The target is elongation factor Ts from the Bacteroidota/Chlorobiota group, or possibly one domain of it.

Target sequence: MHPGNKLASLVGFNLSSVDNIEDIGKNIAMQIAAMNPLGLNEADITQDIIDKEVEIGKDLARQEGKPEEMLEKIAMGRLKKFFKENTLINQTYIKDSKKTVMQYLKDANTDLRIGSFKRVSLG

Starting nanobody, numbered sequentially along the chain: QVQLQESGGGLVQAGGSLTLSCAVSGLTRVYNDTGWFRQAPGKEREFVAAITSILDSTYYTDSVKGRFTISRDNAKNTVFLQMNSLKPEDTAVYYCAAEDEISLDEVDSEGYYDYWGQGTQVTVSS

Structure prediction before any mutation:
Amino acid sequence: MHPGNKLASLVGFNLSSVDNIEDIGKNIAMQIAAMNPLGLNEADITQDIIDKEVEIGKDLARQEGKPEEMLEKIAMGRLKKFFKENTLINQTYIKDSKKTVMQYLKDANTDLRIGSFKRVSLG
Amino acid sequence: QVQLQESGGGLVQAGGSLTLSCAVSGLTRVYNDTGWFRQAPGKEREFVAAITSILDSTYYTDSVKGRFTISRDNAKNTVFLQMNSLKPEDTAVYYCAAEDEISLDEVDSEGYYDYWGQGTQVTVSS
């Protein structure tokens, strides 16, 4: 819990009979609260956001003097970083920086998936 | 289970064409980048082509530019490599490779890809 603010996060899974699912749920809820993902995966990111991030990446590369023929490759690299930081399953897991959230789930059960989540600021 | 299944390899005369297919299943991400690599006898495996899933950006090694075209059919979850104007130097085992976890490596490096097919032989006779 952050001083001065309260955050609530909920997570739903596709399976209910996985060992330690309650602890896994708590850990994922903490991830969501701390890292504020924009969505679960890449499909939750709208095309409008993707287009804007690509243009920002191209413009920044242009300002750095990069050749025009390299801009799309550079922007793709920046876009992949954007997805890694802003989608839950791709984020680095805060409790073990050697894993993504997706890898943490697979280590618990190869079929375990997050179905949905919600993050709400209460203050 | 992630599975990559290459098909379309075979024997063809120089100047001919082949289409390779890579059927991809079992990935956990909605979007996946796919690449083709090849290994000729006695050589290291080398990058051939790649297509990104979000931007549909394509990348090619210099020796195949203008002759090879990579494309994707999202409905069938399949990536194609159209190989035209084949040369004996294109003789190799061709491997399909797929990204599952987001990689920050270069798209033309092997480390970019998490899963690999078993390969399909392409032989170009002179």
């Amino acid at each position: 819990m952050h001083p001065g603010n309260k955050l609530a996060s909920l997570v739903g899974f596709n399976l209910s009979s996985v060992d330690n699912i309650e602890d896994i749920g708590k850990n994922i809820a903490m991830q969501i609260a701390a890292m504020n993902p924009l969505g679960l995966n890449e499909a939750d990111i709208t095309q409008d956001i993707i287009d804007k991030e690509v243009e920002i990446g191209k413009d920044l590369a242009r300002q750095e003097g990069k050749p025009e023929e390299m801009l799309e490759k550079i922007a793709m690299g920046r876009l992949k970083k954007f997805f890694k930081e802003n989608t839950l399953i791709n984020q680095t897991y805060i409790k073990d920086s050697k894993k993504t959230v997706m890898q943490y789930l697979k280590d618990a059960n190869t079929d375990l998936r997050i179905g949905s989540f919600k993050r709400v600021s209460l203050g | 289970q992630v599975q990559l299944q290459e098909s379309g390899g075979g024997l063809v005369q120089a100047g001919g064409s082949l289409t390779l297919s890579c059927a991809v299943s079992g990935l956990t991400r909605v979007y996946n980048d796919t690449g083709w690599f090849r290994q000729a006898p006695g050589k290291e495996r080398e990058f051939v082509a790649a297509i990104t899933s979000i931007l549909d950006s394509t990348y090619y090694t210099d020796s195949v530019k203008g002759r090879f075209t990579i494309s994707r059919d999202n409905a069938k979850n399949t990536v194609f490599l159209q190989m035209n104007s084949l040369k004996p130097e294109d003789t190799a085992v061709y491997y399909c490779a797929a990204e599952d976890e987001i990689s920050l490596d270069e798209v033309d490096s092997e480390g970019y890809y998490d899963y690999w097919g078993q390969g399909t032989q392409v032989t170009v006779s002179s």

All structures, and all gains, losses and ties in binding, are computed rather than measured.

Swapped into the starting nanobody, the first template, V30→P/I102→K sharply impairs predicted binding. In the template, V30 in CDR1 rests against target A43, and I102 in CDR3 packs against target K80, F83, K84 and N90. The variant has no reliable pose. A lysine between target lysines could be repelled, but the proline may also contribute.

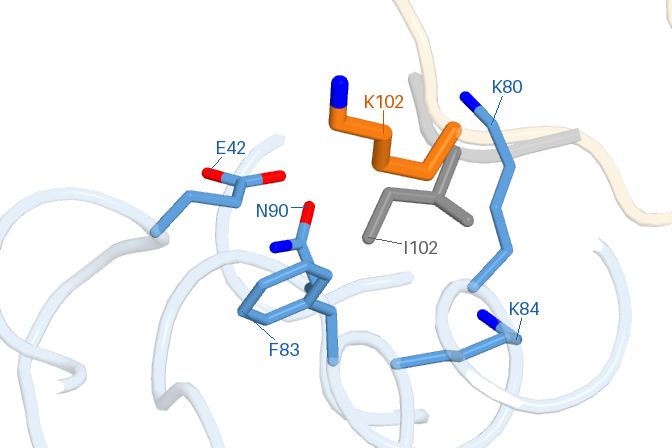
I102→K beside target K80, F83, K84 and N90, with the old side chain in gray, the new one in orange and target residues in blue. These views use one predicted model apiece and draw its polar contacts as dashes; the text goes by what most predictions agree on, which may be fewer bonds.

Swap in D33→Y/I102→L and the nanobody is predicted to bind far more weakly. Tyrosine cannot keep the salt bridge from D33 in CDR1 to target K80, while leucine preserves the greasy character of I102 but branches differently. Again no dependable pose emerges, so lost charge pairing and altered shape are both possible causes.

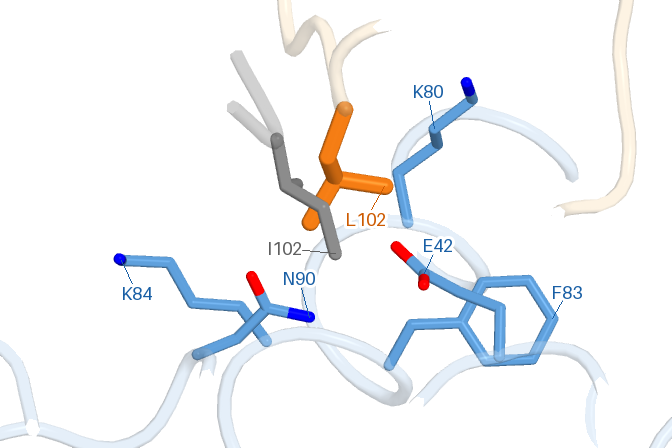
I102→L near target K80, F83, K84 and N90.

Built from the unchanged template, T34→L/D108→E is the stronger binder in the prediction. In CDR3, D108 only grazes target K73, whereas the longer glutamate forms a salt bridge with it. Binder T28 also gains a hydrogen bond to target K106. The added reach is a plausible explanation, although CDR1 position 34, which makes no stable contact with either side chain, could act indirectly. This design becomes the template.

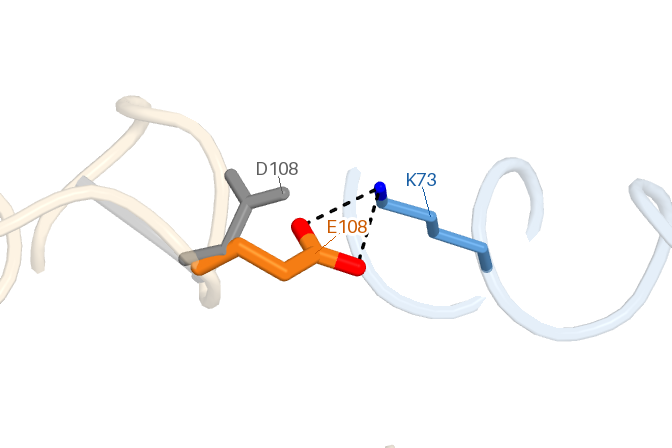
D108→E next to target K73.

Versus this template, V30→L/S57→R/E108→D is predicted to be an about equally good binder. In CDR2, arginine turns the hydrogen bond from S57 to target E72 into a salt bridge and packs against target M76. The shorter D108 gives up the bridge to target K73, and L30 loses the valine's faint contact with target N41. Gains and losses may cancel, and the template stays.

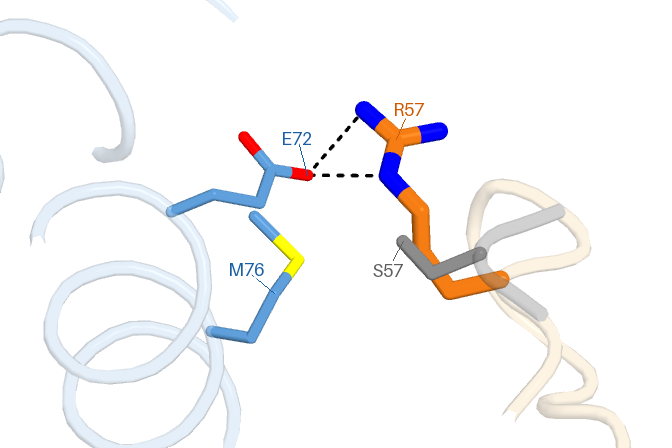
S57→R with target E72 and M76.

Introduced into the template, T28→L/Y31→M/E108→Y impairs modelled binding. In CDR1, L28 packs against target M102, K106 and R113 but lacks the threonine's hydrogen bond to K106. M31 keeps the tyrosine's contact with target E42 but not with A43. Target K73 loses both its salt bridge to binder E108 and its packing with binder Y59. The wider packing at position 28 apparently does not offset these losses.

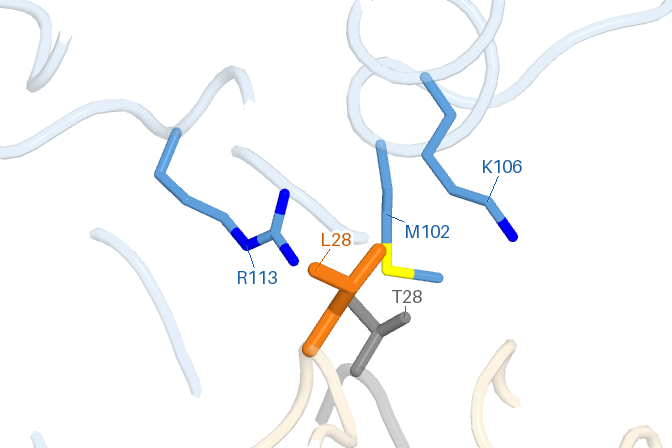
T28→L facing target M102, K106 and R113.

With V107→I/Y112→N, both in CDR3, the nanobody is expected to bind much like the template. N112 keeps the tyrosine's hydrogen bond to target K80 without its packing, and the backbone of binder S103 gains a hydrogen bond to that lysine. V107 only brushes target K73, and I107 has no lasting contact. The ring at position 112 thus seems dispensable, but neither replacement is kept.

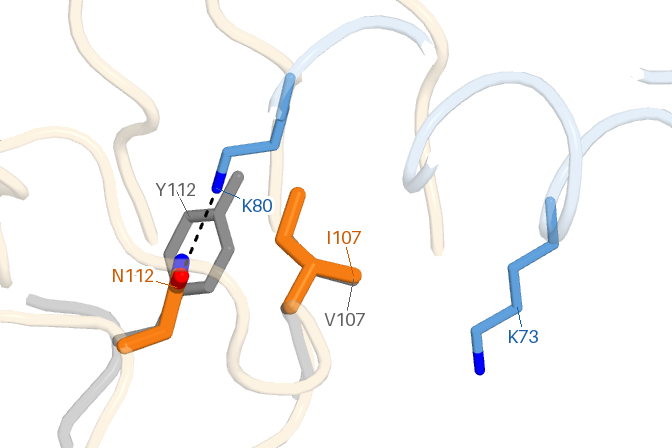
Y112→N and V107→I with target K80 and K73.

The L34→N/I54→V/D56→G variant is predicted to be neither stronger nor weaker than the template. In CDR2, V54 packs against target I50, L79 and F83 just as isoleucine does, suggesting that this hydrophobic patch accepts a slightly smaller branched side chain. Binder positions 34 and 56 have no steady hold on the target before or after.

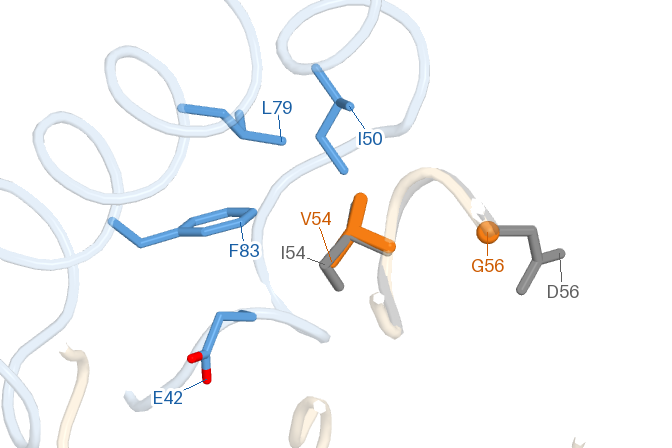
I54→V and D56→G, with target E42, I50, L79 and F83.

Relative to the template, V30→A/Y31→I/Y112→K is computed to be a far weaker binder. K112 puts a positive charge near target K80, where tyrosine supplies a hydrogen bond and packing. CDR1 also loosens: I31 loses target A43 and scarcely meets E42, A30 makes no stable contact, and T28 lets go of target M102 and K106. Repulsion and lost packing may both contribute.

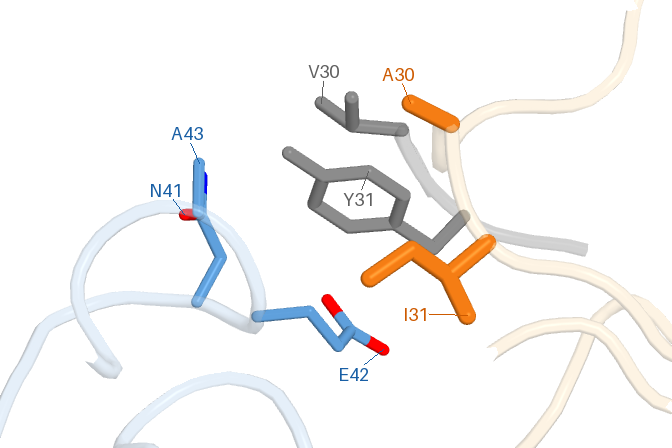
Y31→I and V30→A near target N41, E42 and A43.

Placed in the template, D56→G/V107→I leaves predicted binding essentially unaltered. CDR2 position 56 remains without a stable contact, and position 107 loses only a marginal one with target K73. Both replacements have already appeared in neutral designs, consistent with these positions contributing little.

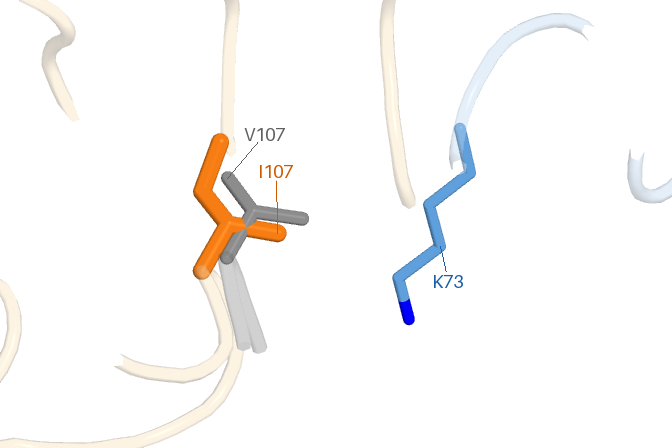
V107→I beside target K73.

Swap in S53→G/Y112→N/Y115→I and the nanobody ends up a stronger predicted binder. The replaced residues do not explain this directly: positions 53 in CDR2 and 115 in CDR3 form no steady contacts, and N112 only skims target K80, which tyrosine engages fully. Elsewhere, binder Y31 trades target A43 for I50 and F83, and binder R29 gains packing on target E42. Binder I54 leaves target I50, and binder T28 loses its hydrogen bond to target K106.

Because Y112→N was neutral alongside V107→I, the other replacements may help by reshaping the loops, though none is tested alone. This design becomes the template.

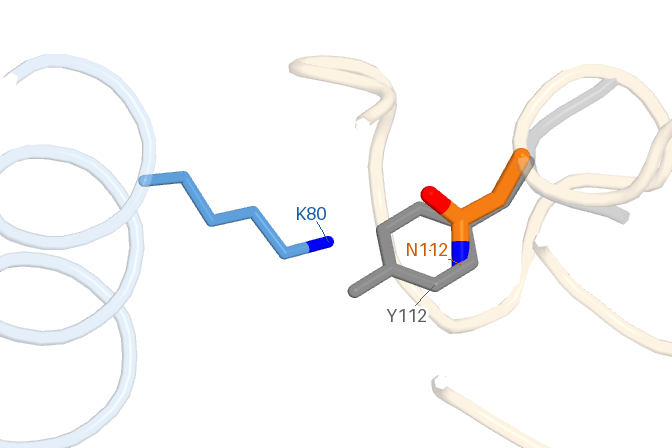
Y112→N next to target K80.

Built from the new template, T28→S/Y31→P is neither stronger nor weaker in the model. S28 keeps the threonine's packing on target M102 and adds a hydrogen bond to target K106. P31 retains target E42 but loses I50 and F83, while binder I54 regains target I50. These gains may compensate for the missing aromatic ring, and the template is retained.

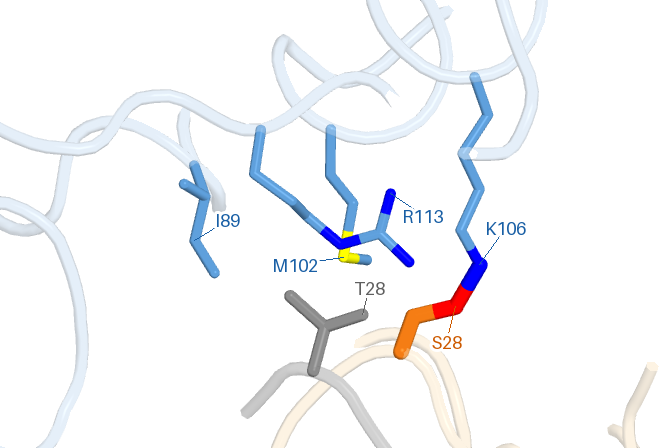
T28→S with target I89, M102, K106 and R113.

Versus the template, L55→I/S103→N is predicted to be the weaker binder. In CDR2, L55 packs against target E72 and M76, whereas isoleucine, which branches closer to the backbone, reaches only M76. In CDR3, N103 preserves the backbone hydrogen bond to target K80, but binder D100 loses its salt bridge to target K106 and binder E101 its hydrogen bond to target T100. Either replacement could be responsible.

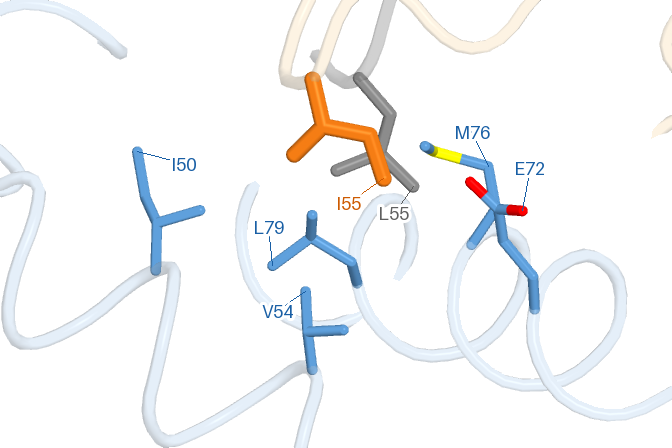
L55→I among target I50, V54, E72, M76 and L79.

Swapped into the template, Y31→E/V107→T reduces predicted binding. E31 still packs against target E42 but loses I50 and F83, and T107 gives up only a slight contact with target K73. Proline at position 31 sheds the same packing in a neutral design, so the missing ring may not be the whole explanation. An acid beside target E42 is plausibly an added penalty.

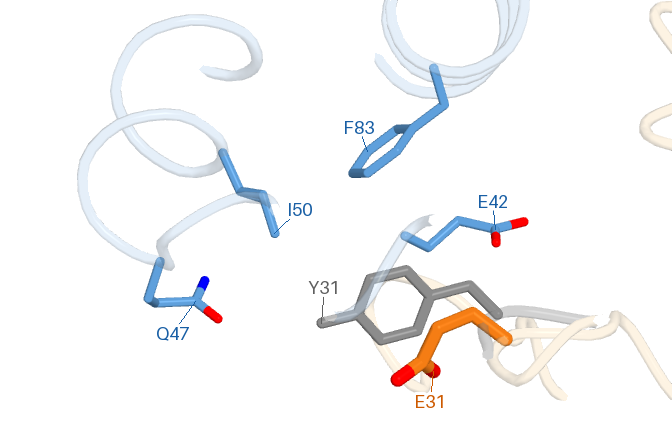
Y31→E near target E42, Q47, I50 and F83.

Introduce V30→P/V107→I and the nanobody is expected to bind about as well as the template. P30 extends the valine's packing on target A43 to N41 and E42, while binder Y31 shifts from target I50 and F83 to A43. I107 again makes no stable contact. The tolerance of proline here points to I102→K as the likelier cause of the first design's large loss, although the templates differ.

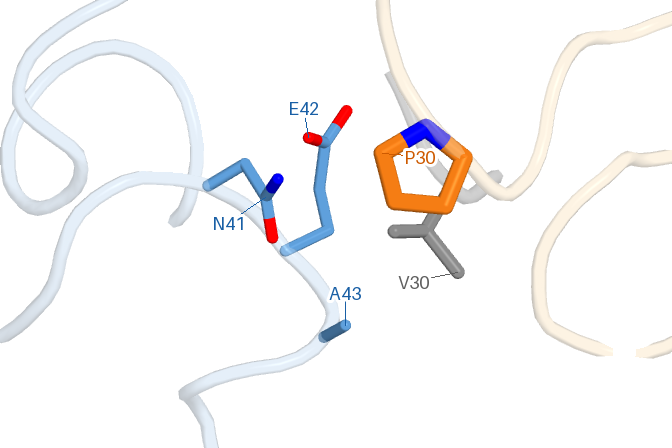
V30→P against target N41, E42 and A43.

The L55→S/E101→H variant, built from the same template, is the weaker binder by prediction. The small, polar S55 hardly reaches target E72 and M76, both of which leucine packs against. In CDR3, H101 loses the glutamate's hydrogen bond to target T100 and its packing on target T100 and M102. Either loss could account for the decline.

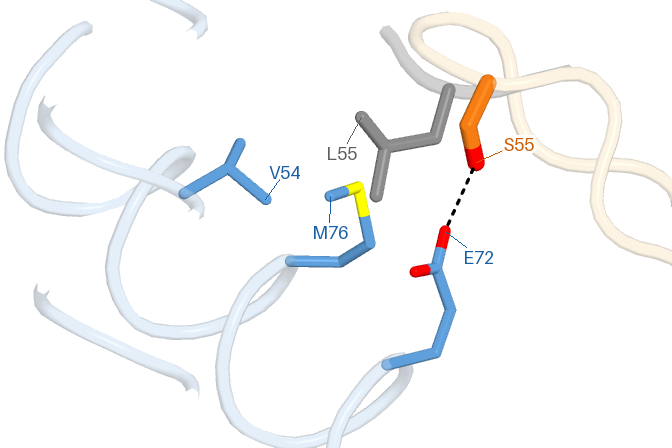
L55→S with target V54, E72 and M76.

The best design overall carries T34→L/S53→G/D108→E/Y112→N/Y115→I. It is predicted to bind far better than the starting nanobody, with moderate confidence in the modelled interface.

Final sequence: QVQLQESGGGLVQAGGSLTLSCAVSGLTRVYNDLGWFRQAPGKEREFVAAITGILDSTYYTDSVKGRFTISRDNAKNTVFLQMNSLKPEDTAVYYCAAEDEISLDEVESEGNYDIWGQGTQVTVSS

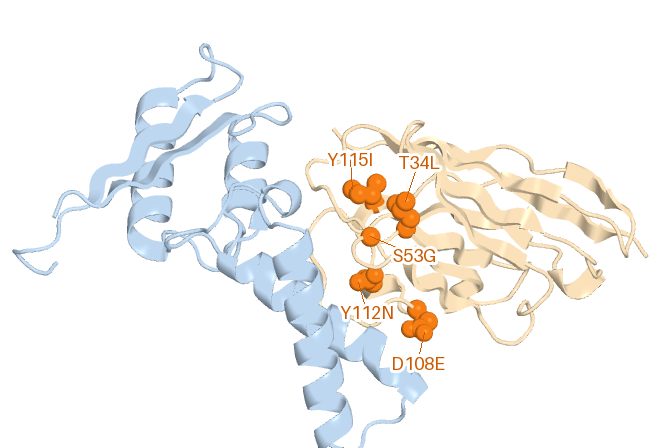
The final complex, with the target in pale blue, the binder in pale orange and the side chains that differ from the start as orange spheres.

The predictions favor a binder that meets this largely helical surface with acids for its lysines and well-fitted hydrophobic side chains between them. Binder D33 and E99 pair with target K80, binder D100 with target K106, and binder E106 and E108 with target K73. At position 108, glutamate reaches where aspartate falls short. The target's acids take complementary partners, with binder R29 bridging to E42 and binder S57, or an arginine there, engaging E72.

For packing, the predictions favor keeping binder I102 against target K80, F83 and K84, binder L55 against target M76, and isoleucine or valine at position 54 against target L79 and F83. Binder E101 suits target T100 and M102. Tyrosine is the safest choice at position 31, although proline is tolerated alongside S28, and positions 56 and 107 appear more permissive.

The replacements to avoid are lysines near target K80, an acid near target E42, and changes of shape or size at binder positions 55 and 102. Each occurs only in combination with other replacements, so these cautions remain inferences.